Case study: a helical minibinder against a site-specific integrase from Escherichia coli

The target is a site-specific integrase from Escherichia coli, an enzyme of the kind that inserts DNA at defined sites; the sequence used may be only one of its domains. Every structure and every outcome described here is computed, and nothing has been measured.

Target sequence: DYEVDPFTPAEISAIYQSCRYQEWENLFRFAFNTGLRSSELCALRWPDLDNIAKTAHVQAASVVGVLKGTKTKAGTRKVELNSEALAALQAQKQFTFMKSEFIFSDPKTGEPWANADALRKKAWVPTLKKAGVRYRNPYQTRHTFATRHIR

The binder is a minibinder of 93 residues, built mostly from helices.

Starting design: QAADLKLKNGTKAAEKALAILKKLVEAAEGDNPDEAKIAALFKQARKQVVTVKDRKEKDLLVEWMFEKLEKNSKMLKLLMDHGGATASVLRAR

Co-folded model of the target and the binder:
Amino acid sequence: DYEVDPFTPAEISAIYQSCRYQEWENLFRFAFNTGLRSSELCALRWPDLDNIAKTAHVQAASVVGVLKGTKTKAGTRKVELNSEALAALQAQKQFTFMKSEFIFSDPKTGEPWANADALRKKAWVPTLKKAGVRYRNPYQTRHTFATRHIR
Amino acid sequence: QAADLKLKNGTKAAEKALAILKKLVEAAEGDNPDEAKIAALFKQARKQVVTVKDRKEKDLLVEWMFEKLEKNSKMLKLLMDHGGATASVLRAR
């Protein structure tokens, strides 16, 4: 596991403002407001959402090949969605809801993210660089969520 | 004119999607829009559009739909909200 090295509110704001694509901003907002791992973000599908319960049914992060359509109930957990997470999903609908079963996709290709490393290299790294924010692994979005929502 | 989109060299999946989208637009533009019928057509259209593999065809279909439904923004928002929801979300609204 990584040392806990959370982002400050100013850094989070700078990250949002530095996204080249709205789809990147939507994904990062969702990440910061749910604590999902990058692999879980890549695998999350529109049918996984329960809009009445305001929850997402999240597949375990260790599932390699989730983009190959692998389906398993083992390791599925229910994650509550706060208002910012829900707003990010609403903003994302215009991009992928009509086009894909997956919530998040690579805006350059129009395809779901192949994996967490592709998301990191193509979206996360350049966004942090543009934002002037000291690099931290995407796992720190999960630590940042935990810190802000635990106290 | 609402039905003027033509797919040059369209795939079978794209042609099927367009046919359903045309029915959806016609139903939404009617004098007495039937929300249940429109919701069902939207579900069918989304299911078919997702299967279109050619990105340019897919983008064109979706852009055409949004342009045709733009004047009925409340209906479009309702459809987008319900299309991503379980059956229980419809009951709550």

In the starting model, three binder helices face the target. They cover the end of a target helix that carries Lys93, Phe97, Met98 and Lys99, and the loops just beyond it. On binder helix 2, Phe42 packs against the target's Phe97 and Met98, and Val50 lies on Lys99 and Ser100. Between them, Arg46 packs on Phe97 and Met98, hydrogen-bonds to the backbone of Phe97 and forms a salt bridge with Glu101. On binder helix 3, Arg55 reaches a target loop, hydrogen-bonding to the backbone of Pro107, Lys108 and Thr109. Lys58 hydrogen-bonds to the backbone of the target's Lys99, Asp59 pairs with that lysine's charge, and Val62 and Met65 cover Met98. On binder helix 4, Met80 packs on Phe97 and Asp81 forms a salt bridge with Lys93. Each mutant below is compared with the incumbent, the best design so far.

The first mutant carries R55K, on binder helix 3. The modelled interface deteriorates, and the starting design remains the incumbent. Arg55 hydrogen-bonds to the backbone of three target loop residues, Pro107, Lys108 and Thr109, and packs on Thr109 and Gly110. Lys55 keeps only faint contact with Thr109 and Gly110. Both side chains are positively charged, so the likely loss is arginine's larger capacity for hydrogen bonding, not charge.

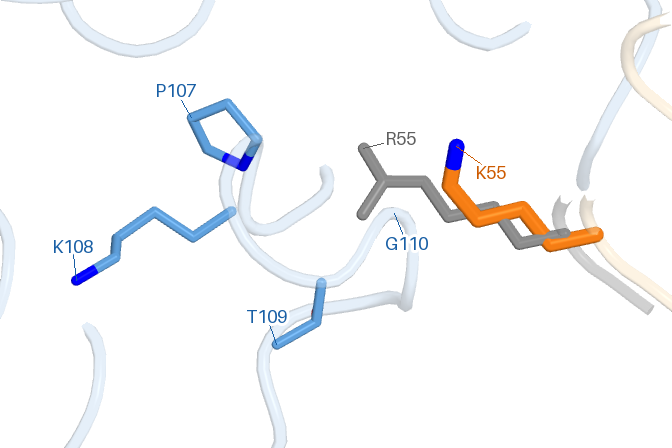
R55K, with the old side chain in gray, the new one in orange and the target's Pro107, Lys108, Thr109 and Gly110 in blue. Here and below, any dashes link polar atoms that lie close in one sampled model; the text follows the consensus of the predictions, so the two can differ.

The next mutation, F42W, exchanges one aromatic residue for a larger one on binder helix 2. By the model, this mutant is much less likely to bind, and the incumbent stays. Trp42 still packs on the target's Phe97 and Met98, as Phe42 does. What disappears is elsewhere: binder Arg55 no longer hydrogen-bonds to the backbone of Pro107 and Lys108 or packs on Gly110. Perhaps the extra bulk disturbs the fit of the whole binder.

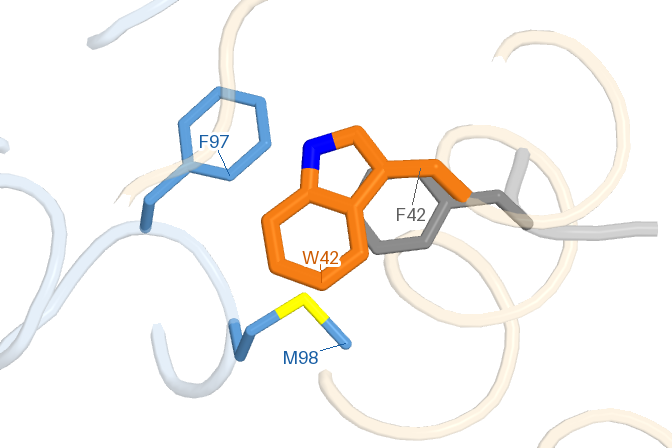
F42W beside the target's Phe97 and Met98.

V62N puts a polar side chain on binder helix 3. The modelled interface deteriorates badly, and the mutation is not kept. In the incumbent, Val62 packs on the target's Met98 and Lys99; with Asn62, the model no longer settles on a reliable placement against the target. A plausible reason is that a polar amide is a poor substitute for a greasy side chain facing a methionine.

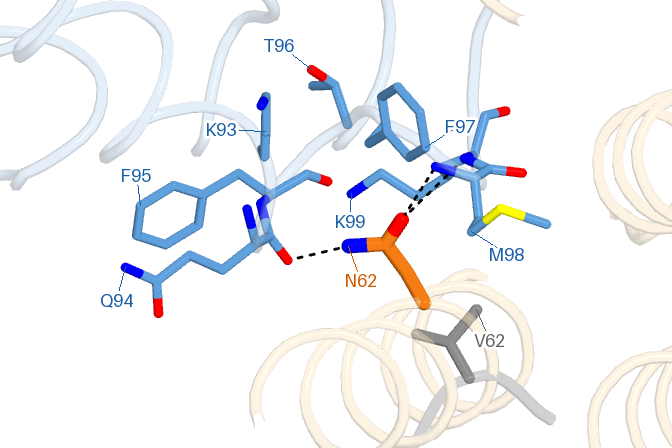
V62N near the target segment from Lys93 to Lys99.

V50A trims a side chain on binder helix 2. This mutant is far less likely to bind, by the model, and the incumbent is unchanged. Val50 packs on the target's Lys99 and Ser100, whereas the Ala50 model gives no dependable arrangement of the two proteins. Alanine is just as nonpolar but smaller, so lost contact surface is the probable cause.

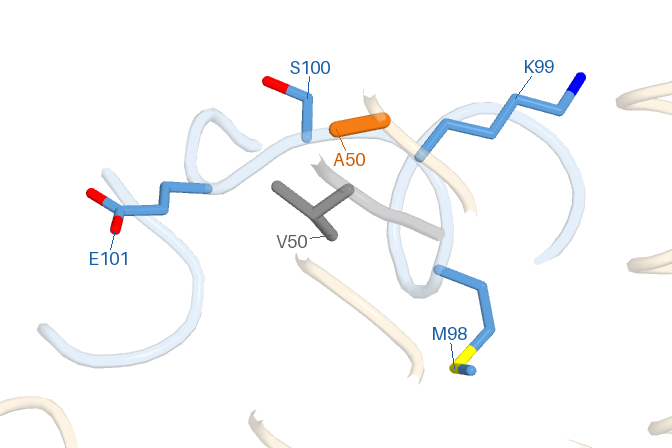
V50A with the target's Met98, Lys99, Ser100 and Glu101.

D81Y replaces an acid with an aromatic residue on binder helix 4. The modelled interface becomes worse, and Asp81 is retained. Asp81 forms a salt bridge with the target's Lys93. Tyr81 packs on Gln90 instead, and its backbone hydrogen-bonds to Lys93. The new contacts seem not to make up for the lost negative charge opposite a lysine.

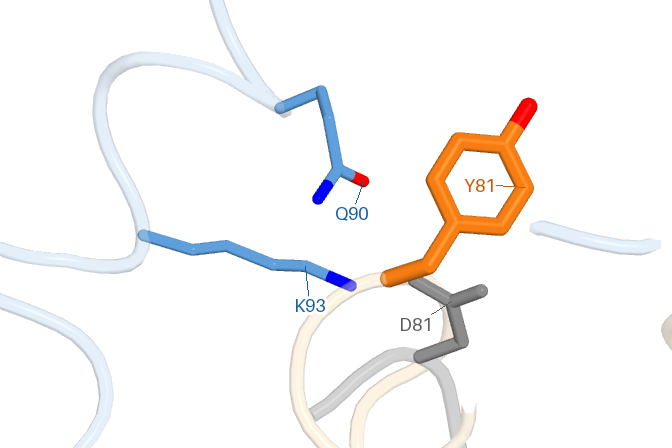
D81Y beside the target's Gln90 and Lys93.

A28V enlarges a small nonpolar residue on binder helix 1. The modelled interface improves, and the mutant becomes the new incumbent. Neither Ala28 nor Val28 has a steady contact with the target, so the interface contacts do not explain the gain. An effect within the binder itself is possible, but the model's contacts do not show one.

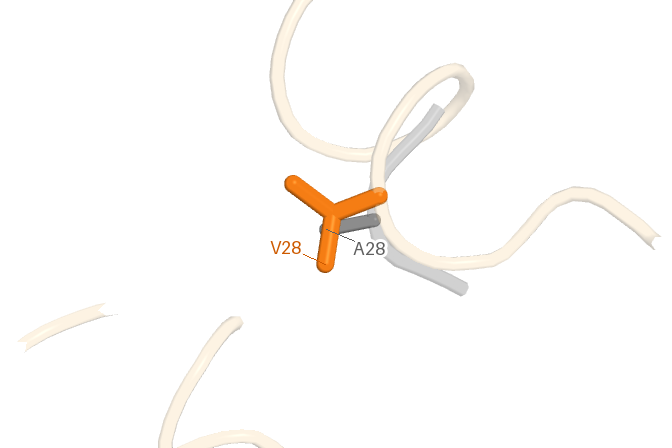
A28V on the binder, where no target residue is close enough to be drawn.

R46Y, made on the design carrying Val28, changes a charged residue on binder helix 2 to an aromatic one. The mutant is much less likely to bind, by the model, and the incumbent holds. There, Arg46 hydrogen-bonds to the backbone of the target's Phe97 and Ser100 and packs on Phe97 and Met98. With Tyr46, the predicted placement is too uncertain to read contacts from. Tyrosine could still pack, but it lacks arginine's charge and much of its hydrogen-bonding capacity, which may be why it fails to replace it.

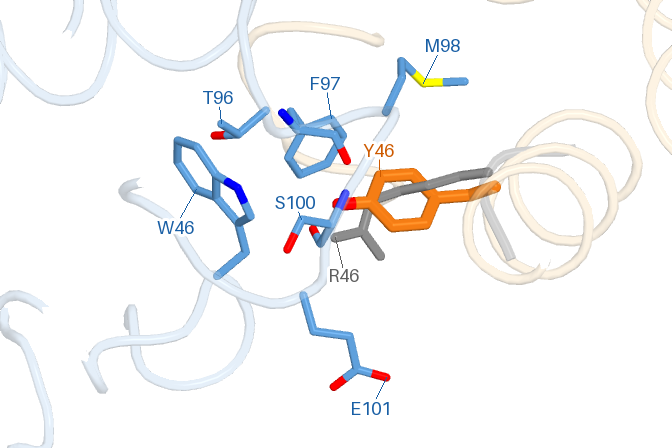
R46Y, with the mutant laid onto the earlier design's pose, near the target's Trp46, Thr96, Phe97, Met98, Ser100 and Glu101.

D81S returns to binder helix 4 with a small, uncharged residue. The modelled interface deteriorates, so Asp81 stays. In the incumbent, Asp81 has a salt bridge with the target's Lys93 and a hydrogen bond to Gln90, while its backbone hydrogen-bonds to Asn51 and Lys93. Ser81 has no steady target contact, and the binder shifts in its predicted pose. Serine is polar but cannot supply the negative charge, which probably contributes to the loss.

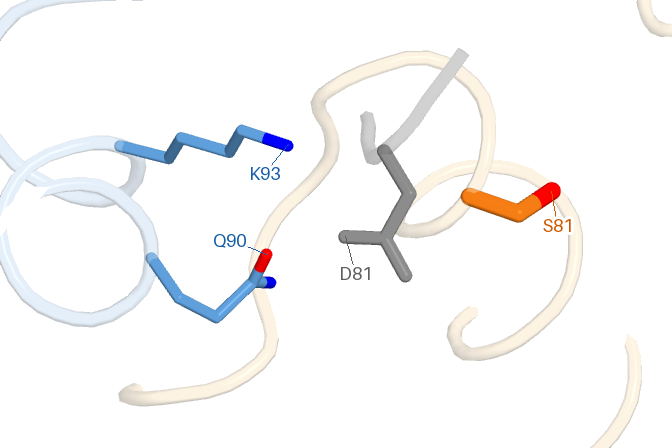
D81S beside the target's Gln90 and Lys93.

Two mutations come together next: E70R, in a binder loop, and H82N, on binder helix 4. The double mutant is more likely to bind, by the model, and it replaces the incumbent. None of the four side chains, old or new, makes a steady contact with the target. The contacts therefore leave the improvement unexplained, and because the mutations were not tried apart, neither can be credited with it.

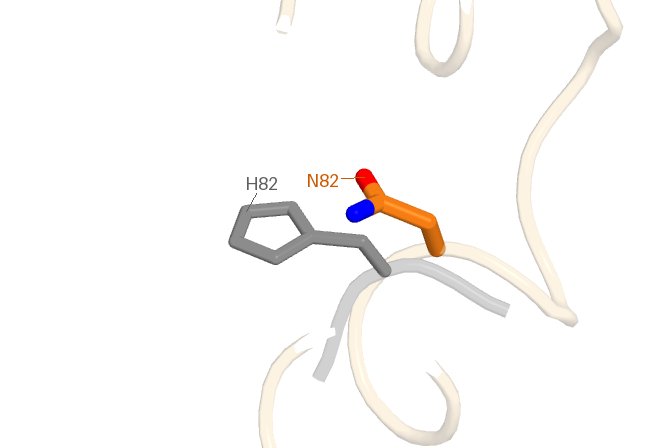
H82N on the binder, where no target residue is close enough to be drawn.

Another pair, F42L and V62L, places leucine at two nonpolar positions, on binder helices 2 and 3. The modelled interface deteriorates severely, and both original residues remain. Phe42 packs on the target's Phe97 and Met98, and Val62 on Met98 and Lys99; in the double mutant, the model cannot place the binder with confidence. Leucine is greasy too, so the result hints that shape matters here as well as polarity, though it cannot say which of the two mutations does the harm.

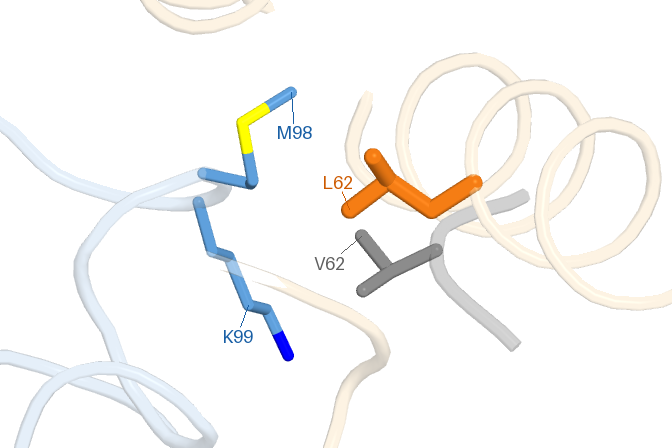
V62L with the target's Met98 and Lys99.

K58D reverses a charge on binder helix 3. By the model, the mutant is far less likely to bind, and the incumbent is kept. Lys58 packs on the target's Lys99 and hydrogen-bonds to its backbone. The Asp58 mutant has no trustworthy predicted placement. Since an acid might be expected to suit a nearby lysine, the likelier problem is that aspartate is too short to replace the long side chain of Lys58.

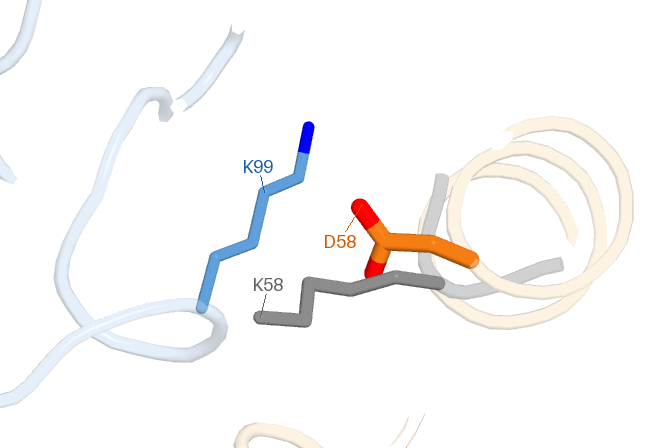
K58D, with the mutant laid onto the earlier design's pose, beside the target's Lys99.

V50I adds bulk at a nonpolar position on binder helix 2. The modelled interface improves, and this mutant is the new incumbent. Val50 packs on the target's Lys99 and Ser100; Ile50 keeps both contacts and adds Glu101. The larger nonpolar side chain probably covers a little more of the target's surface.

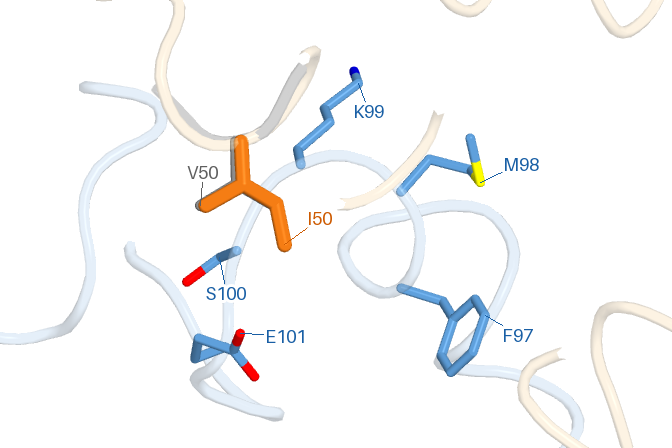
V50I with the target's Phe97, Met98, Lys99, Ser100 and Glu101.

M80D introduces an acid on binder helix 4. The outcome is a worse modelled interface, and Met80 stays. Met80 packs on the target's Lys93 and Phe97, whereas Asp80 hydrogen-bonds to Gln90. Nearby, binder Asp81 loses its salt bridge with Lys93 and its backbone hydrogen bond to Asn51, while binder Val89 gains packing on Gln94. A charged residue is probably a poor partner for Phe97, and the gains appear not to offset the losses.

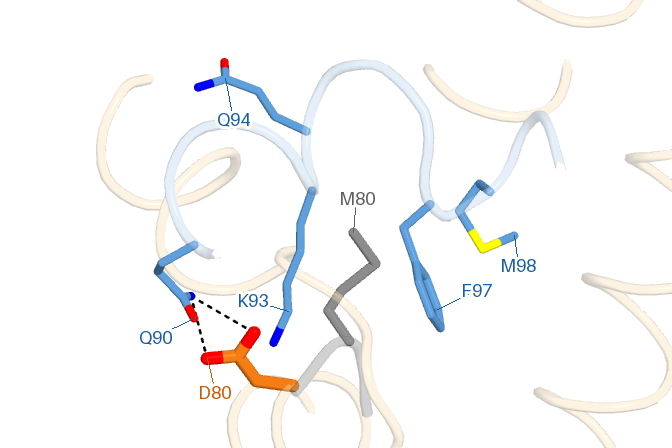
M80D near the target's Gln90, Lys93, Gln94, Phe97 and Met98.

F66L swaps an aromatic residue for a smaller nonpolar one on binder helix 3. The mutant is less likely to bind, by the model, and the incumbent stands. Phe66 only grazes the target's Gln94, and Leu66 has no steady contact at all. So slight a change at the interface offers little explanation for the result.

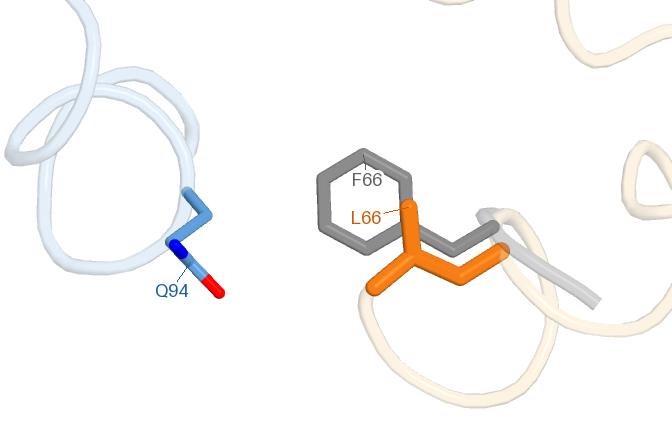
F66L beside the target's Gln94.

M80S tests a small polar residue on binder helix 4. Again the modelled interface deteriorates, and methionine is retained. Met80 packs on the target's Lys93 and Phe97, while Ser80 makes no steady contact with the target. Serine is probably too small and too polar to replace that packing.

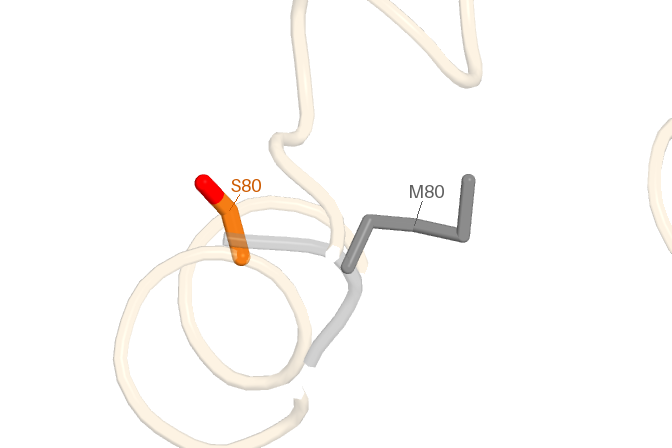
M80S, with the old binder laid onto the new pose and no target residue close enough to be drawn.

V49T, on binder helix 2, is combined with R55Y, on helix 3. This double mutant is much less likely to bind, by the model, and neither mutation is adopted. Residue 49 touches the target's Met98 only lightly, as valine or threonine. Arg55 loses its hydrogen bonds to the backbone of Pro107, Lys108 and Thr109, and Tyr55 packs on Gly110 and Glu111 instead. The pose shifts too: binder Asp81 loses its salt bridge with Lys93, while the backbone of Met80 gains a hydrogen bond to that lysine. Tyrosine's weaker hydrogen-bonding capacity may matter, but the pair does not isolate it.

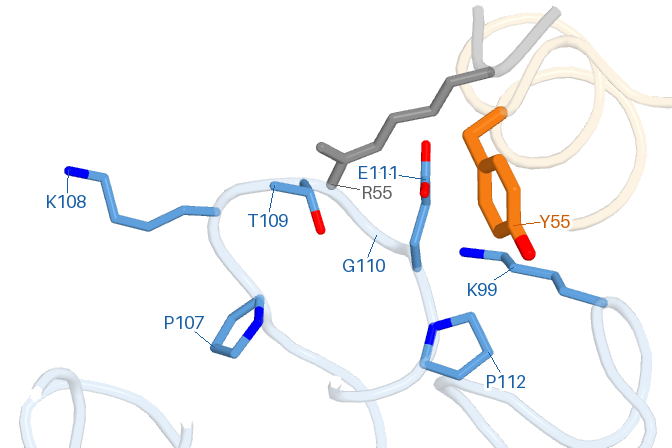
R55Y with the target's Lys99, Pro107, Lys108, Thr109, Gly110, Glu111 and Pro112.

The best design overall is therefore the one carrying A28V, E70R, H82N and V50I. Its interface is predicted with confidence, and it is far more likely to bind than the starting design, by the model.

Final design: QAADLKLKNGTKAAEKALAILKKLVEAVEGDNPDEAKIAALFKQARKQVITVKDRKEKDLLVEWMFEKLRKNSKMLKLLMDNGGATASVLRAR

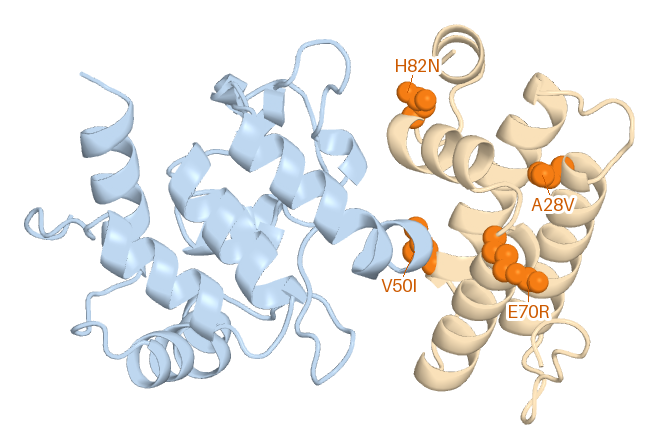
The whole final complex, with the target in pale blue, the binder in pale orange and the side chains that differ from the start as orange spheres.

What does this target want from a binder? The predictions favor a nonpolar patch over Phe97 and Met98, ringed by well-placed charges. Phenylalanine is the best residue tried at 42; tryptophan does much worse, and leucine fails in a pair that leaves its own effect open. Valine suits 62, where asparagine is strongly disfavored and leucine is subject to the same doubt. At 50, isoleucine is preferred to valine, and valine to alanine. Methionine is favored at 80 over aspartate or serine, and phenylalanine at 66 over leucine, though there the contacts say little about why.

Among the charged positions, arginine is favored at 55, where lysine retains the charge but not the hydrogen bonds to the target's loop, and at 46, where tyrosine does much worse. Lysine is favored over aspartate at 58, and aspartate over tyrosine or serine at 81, opposite the target's Lys93. Asp59 and Met65 also make contacts, but they are untested. The predictions warn against trimming or adding polarity where the binder packs on the target, and against giving up the charged side chains that reach its backbone or its lysines. They also suggest that residues away from the interface deserve attention, since A28V and the pair E70R and H82N are favored without touching the target, for reasons the contacts do not reveal.